# Substitutions in a minibinder against a DUF6894 domain protein

Target, a DUF6894 domain-containing protein from Alphaproteobacteria: MPRFFFDIHDGEWSRDVEGVECADVVAACYEAKRVLPGMAVDHVPQDGDWHAITVLVTDEDRRPVYTATLSFAGQLLQGGEPT

Starting minibinder, 82 residues: QNYSLSEIAELLKEGEKLLIKHMKEQGHDEVKVDEQALIGNNYVALFITKKDPSKYRFAVINLKTKEFTPITKKEFEEKLAQ

Predicted starting complex, target first:
Amino acid sequence: MPRFFFDIHDGEWSRDVEGVECADVVAACYEAKRVLPGMAVDHVPQDGDWHAITVLVTDEDRRPVYTATLSFAGQLLQGGEPT
Amino acid sequence: QNYSLSEIAELLKEGEKLLIKHMKEQGHDEVKVDEQALIGNNYVALFITKKDPSKYRFAVINLKTKEFTPITKKEFEEKLAQ
């Protein structure tokens, strides 16, 4: 099976040196999309008003074939007054 | 070793946690990882510390033994490059 590499950026790069065998590029894209929400759960609610996690998928020649980003943007709303 | 992407993410978190613990024991309270990888059972990282933010540091942590090994920039680049 062809091998794909899944680099993750979340304020830092996590490089996929060994790669993962997938049936084809469609399967690799699906795997990337499946994983992003799980990673986001660990980071999004605890950190500021904006966050983004990006996966970059490359093929055996290290050519980019797919990218996906999951992000949120929040804003504090002033609903009350001091005491 | 046929880890899923979510298993790899968990191992990278464990590696970063061990890196922070080791650096704290050496008097560095804050660590910022810039780049990391999982290679076999080894967590490999490029990072800086708050006390010396202009000095890039490189290390390997074996996730089975918990051993910390500082490495050179060249060794880090060789491990991440194919």

The site has two parts. A target strand and its flanking loops, from Gly11 to Val20, lie alongside the binder's strand 1, which pairs with the backbone of target Trp13 and Arg15. Nearby, the binder's helix 1 faces target Phe6 and a helix bearing Glu31, Val35 and Asp42. All structures and binding outcomes described here come from computational prediction, and none has been measured.

## Round 1: A37K

A37K, in strand 1, is predicted to weaken binding greatly. The small alanine rests against target Arg15, whereas the lysine variant cannot be placed reliably on the target. A long, positive side chain probably crowds and repels the arginine. Ala37 stays.

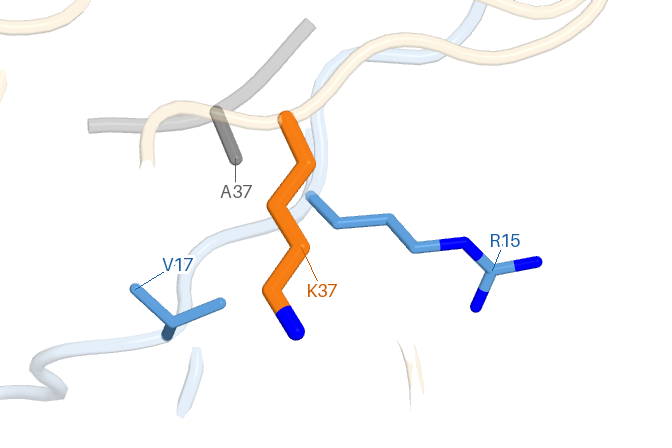
A37K beside target Arg15 and Val17, with the old side chain in gray, the new one in orange and target residues in blue. Throughout, dashed lines are the polar contacts of just the one model drawn; the text counts only contacts that most of the models share.

## Round 2: L12V/E35D

Predicted affinity is lower with L12V/E35D. Originally, binder Leu12 in helix 1 grazes target Ser14, and Glu35 in strand 1 lies against target Arg15 and forms a salt bridge with it. With both side chains shortened, the binding arrangement is uncertain, and this round cannot separate their effects. Neither is kept.

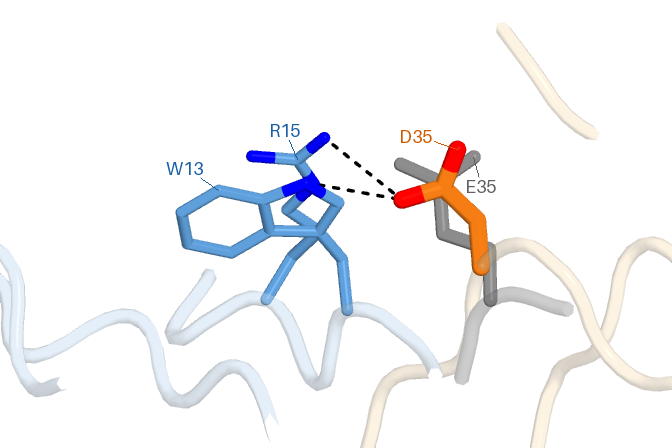
E35D with target Trp13 and Arg15.

## Round 3: I8K

I8K, in helix 1, gives a large predicted gain. The isoleucine has no consistent partner on the target, while lysine forms a salt bridge with target Asp16 and a hydrogen bond to the backbone of Gly19. Its long chain and charged tip appear well suited to this acidic loop. The variant becomes the best design so far.

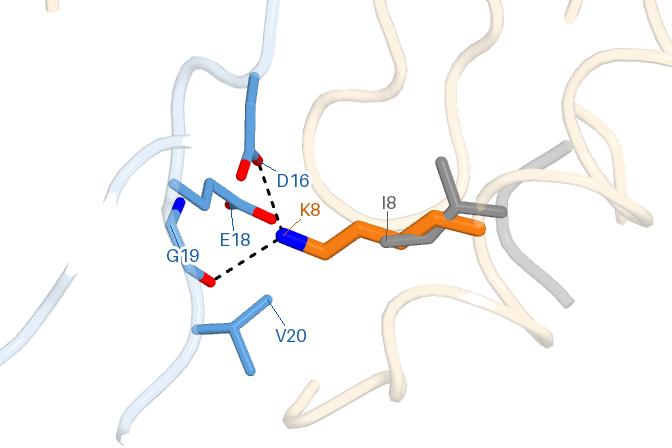
I8K with target Asp16, Glu18, Gly19 and Val20.

## Round 4: K13R

K13R leaves predicted affinity about the same. At this helix 1 position, arginine preserves the salt bridge to target Asp42, though it loses the lysine's packing against that residue. Either positive side chain seems adequate, and Lys13 is retained.

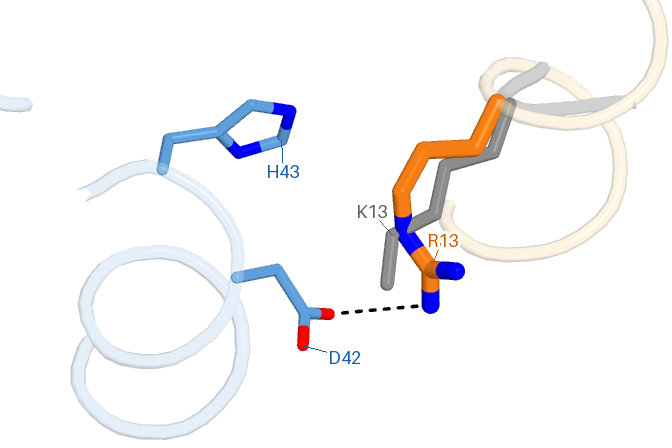
K13R near target Asp42 and His43.

## Round 5: L5W

L5W, in helix 1, is expected to reduce affinity. Tryptophan sits against target Phe6 and Val35 as leucine does, but binder Lys8 loses both its salt bridge and its hydrogen bond. Binder Glu35 also shifts its packing from target Arg15 to Trp13. The bulky ring may alter how the helix sits, at the expense of neighboring polar contacts. Leu5 stays.

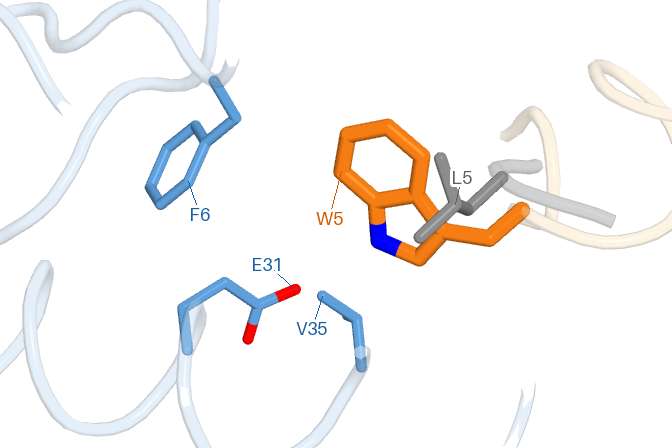
L5W with target Phe6, Glu31 and Val35, the old binder overlaid on the new pose.

## Round 6: E16K/L80M

E16K/L80M is predicted to strengthen binding. In helix 1, Glu16 holds a negative charge near target Glu12, whereas Lys16 lies against that residue and forms a salt bridge. In helix 2, Met80 keeps the leucine's contact with target Arg15 and adds Val17, while binder Glu35 stops packing against Arg15. Either substitution could contribute, and both enter the best design so far.

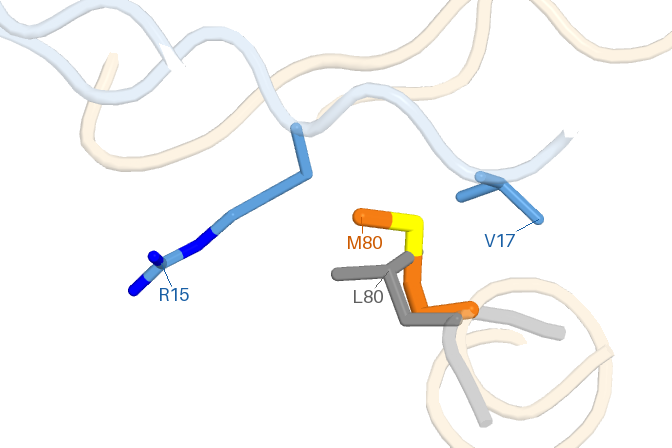
L80M beside target Arg15 and Val17.

## Round 7: M80L

The reversion M80L has essentially no predicted effect. Leucine still touches target Arg15 but gives up Val17, so that extra contact seems dispensable. The preceding gain therefore most likely comes from E16K, which turns a repulsion into an attraction. The best design so far keeps Met80.

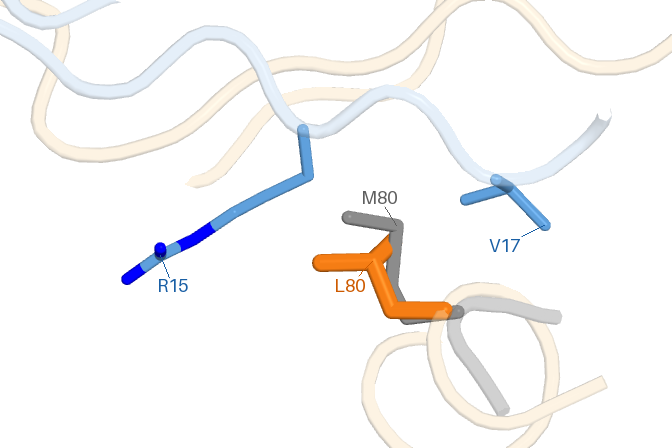
M80L beside target Arg15 and Val17.

## Round 8: Q1S

With Q1S, predicted affinity is similar to that of the best design so far. The binder's N-terminal glutamine makes no lasting contact, and serine only brushes target Glu18, consistent with a peripheral position. The substitution is not carried forward.

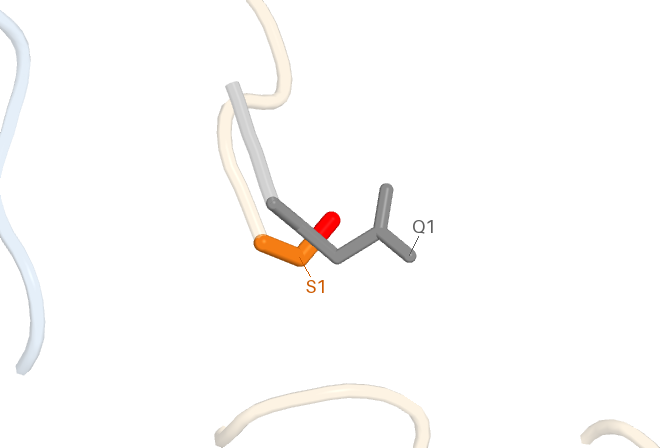
Q1S, with no target residue near enough to be drawn.

## Round 9: K8Q/D34F

The predicted effect of K8Q/D34F is negative. Neutral Gln8 only skims target Asp16 and Val20, losing the lysine's salt bridge, its hydrogen bond to Gly19 and its close packing against Val20. Binder Gln82 also loses contact with target Val17. In strand 1, Phe34 keeps the backbone hydrogen bond to target Trp13. Losing Lys8 is the likelier cause, although D34F may contribute, and both substitutions are dropped.

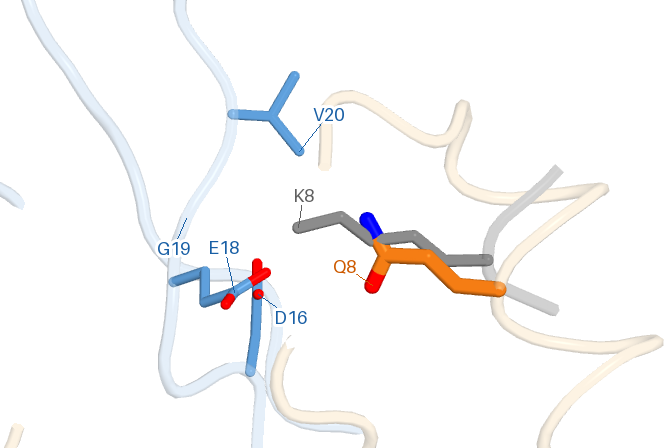
K8Q with target Asp16, Glu18, Gly19 and Val20.

## Round 10: E35D

On its own, E35D is expected to leave affinity largely unchanged. The shorter aspartate loses the salt bridge to target Arg15 and makes only glancing contact with it and Trp13, suggesting that this bridge adds little. That points toward L12V as the source of the predicted loss in round 2, although the surrounding design has since changed. Glu35 remains.

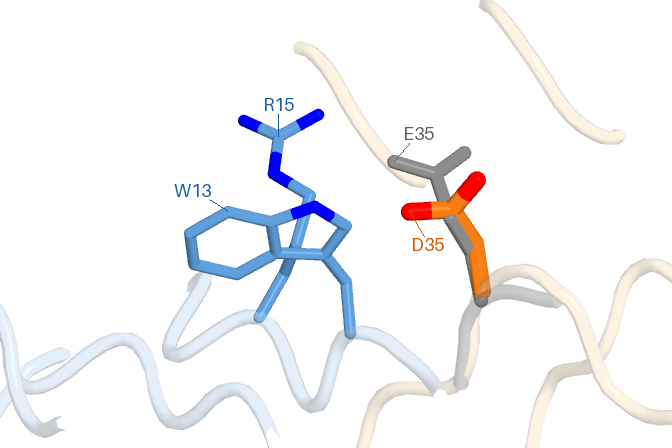
E35D near target Trp13 and Arg15.

## Round 11: Q36M

Q36M, in strand 1, is predicted to be about neutral. Methionine lacks the glutamine's hydrogen bonds to target Glu12 and Ser14, but lies against both and preserves the backbone pairing with Trp13 and Arg15. Packing may offset the lost bonds, or the backbone may matter more here than the side chain. Gln36 is kept.

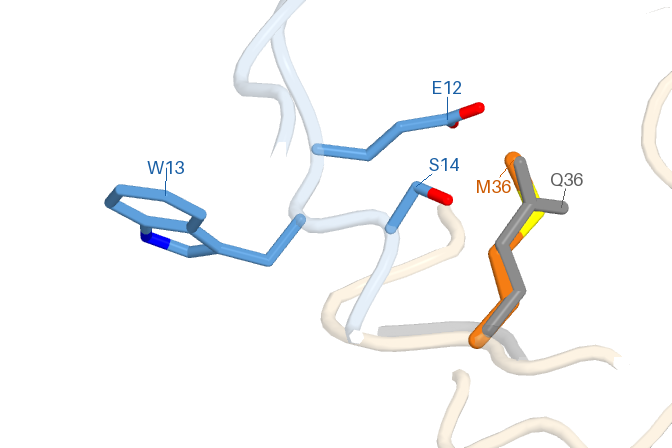
Q36M with target Glu12, Trp13 and Ser14.

## Round 12: D34N

D34N brings neither a clear predicted gain nor a loss. Both residues meet target Trp13 through a backbone hydrogen bond, which does not require a charged side chain. Binder Glu35 regains its packing against target Arg15 without evident benefit. Asp34 stays.

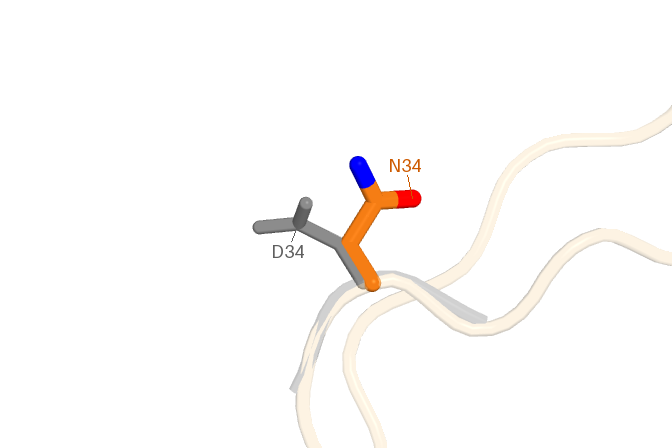
D34N, with no target residue within drawing range.

## Round 13: A9I

A9I, in helix 1, is expected to enhance affinity. Alanine scarcely reaches target Val35, whereas isoleucine settles against both Val35 and target Ile8. The larger, branched side chain probably fills spare hydrophobic space between the target's helix and sheet. Binder Gln82 loses its contact with target Val17, apparently at little cost. Ile9 joins the best design so far.

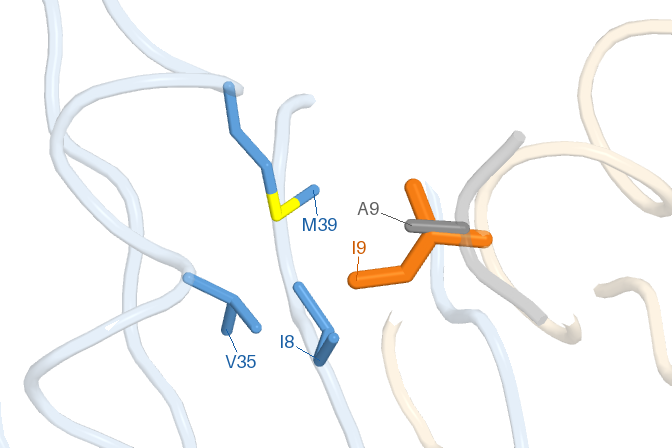
A9I with target Ile8, Val35 and Met39.

## Round 14: D34R

Predicted affinity hardly moves with D34R. The backbone bond to target Trp13 persists despite the reversed charge. Elsewhere, binder Ile9 gains contact with target Met39 and binder Glu35 with target Arg15, while binder Glu10 approaches the like-charged target Asp42. These shifts may be minor or may cancel, and the substitution is not kept.

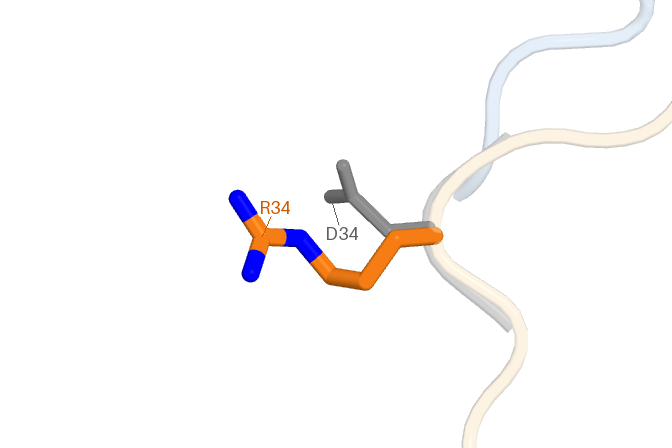
D34R, with no target residue close enough to show.

## Round 15: K79M

K79M, in helix 2, makes little difference to predicted binding. Lysine and methionine alike only graze target Val17. Binder Gln82 recovers its contact with Val17, while binder Ser6 loses a hydrogen bond to target Arg34. Lys79 is retained.

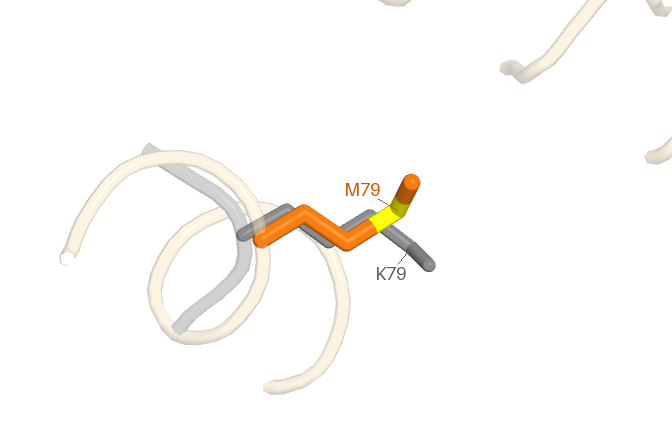
K79M, with no target residue near enough to appear.

## Round 16: L5Y

L5Y produces a large predicted loss. Tyrosine keeps the leucine's contacts with target Phe6 and Val35 and trades Glu31 for target Ile8, a change that does not by itself explain so large an effect. Together with L5W, the result suggests that this spot accommodates a large, rigid aromatic ring poorly. Leu5 stays.

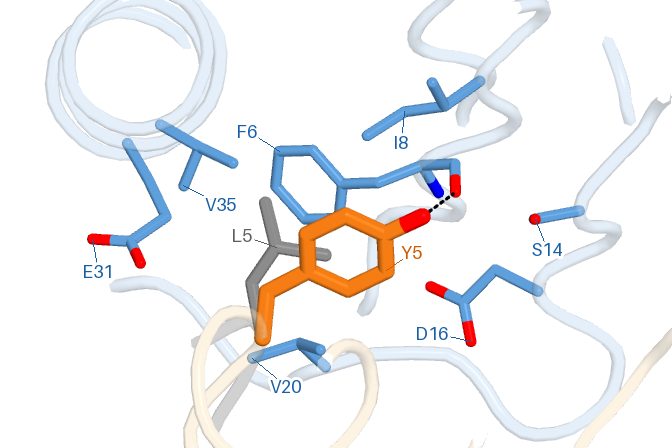
L5Y among target Phe6, Ile8, Ser14, Asp16, Val20, Glu31 and Val35.

## The resulting design: I8K/A9I/E16K/L80M

The best design overall: QNYSLSEKIELLKEGKKLLIKHMKEQGHDEVKVDEQALIGNNYVALFITKKDPSKYRFAVINLKTKEFTPITKKEFEEKMAQ

Its predicted affinity is much higher than that of the starting design, and its interface is modelled with confidence.

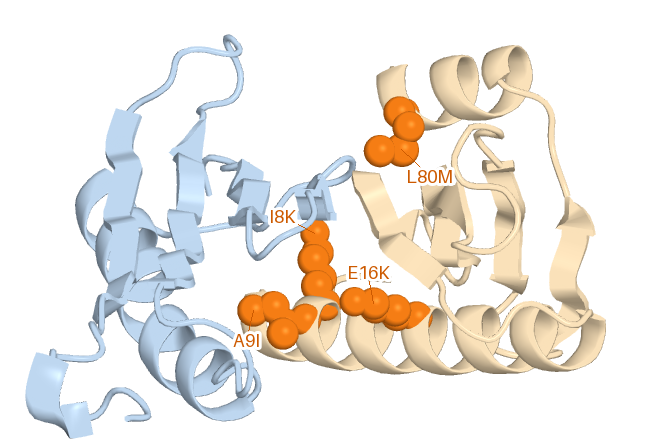
The whole final complex, with the target in pale blue, the binder in pale orange and side chains that differ from the start as orange spheres.

## What the predictions favor against this target

On helix 1, the predictions favor medium-sized aliphatic side chains for the hydrophobic patch: Leu5 against target Phe6 and Val35, and Ile9 against target Ile8 and Val35. Around them, positive side chains suit the target's acidic residues. Binder Lys8 pairs with target Asp16 and the Gly19 backbone, Lys16 with target Glu12, and lysine or arginine at position 13 with target Asp42.

Strand 1 appears to contribute mainly by pairing its backbone, at positions 34 and 36, with target Trp13 and Arg15. Single substitutions at binder positions 34 to 36 are tolerated, as is either leucine or methionine at position 80. Position 37, which faces target Arg15, seems best left small and uncharged.

The predictions argue against large aromatic residues at binder position 5, lysine at 37 and a negative charge at 16. Less certainly, because each comes paired with another substitution, they also disfavor glutamine in place of Lys8 and valine in place of Leu12.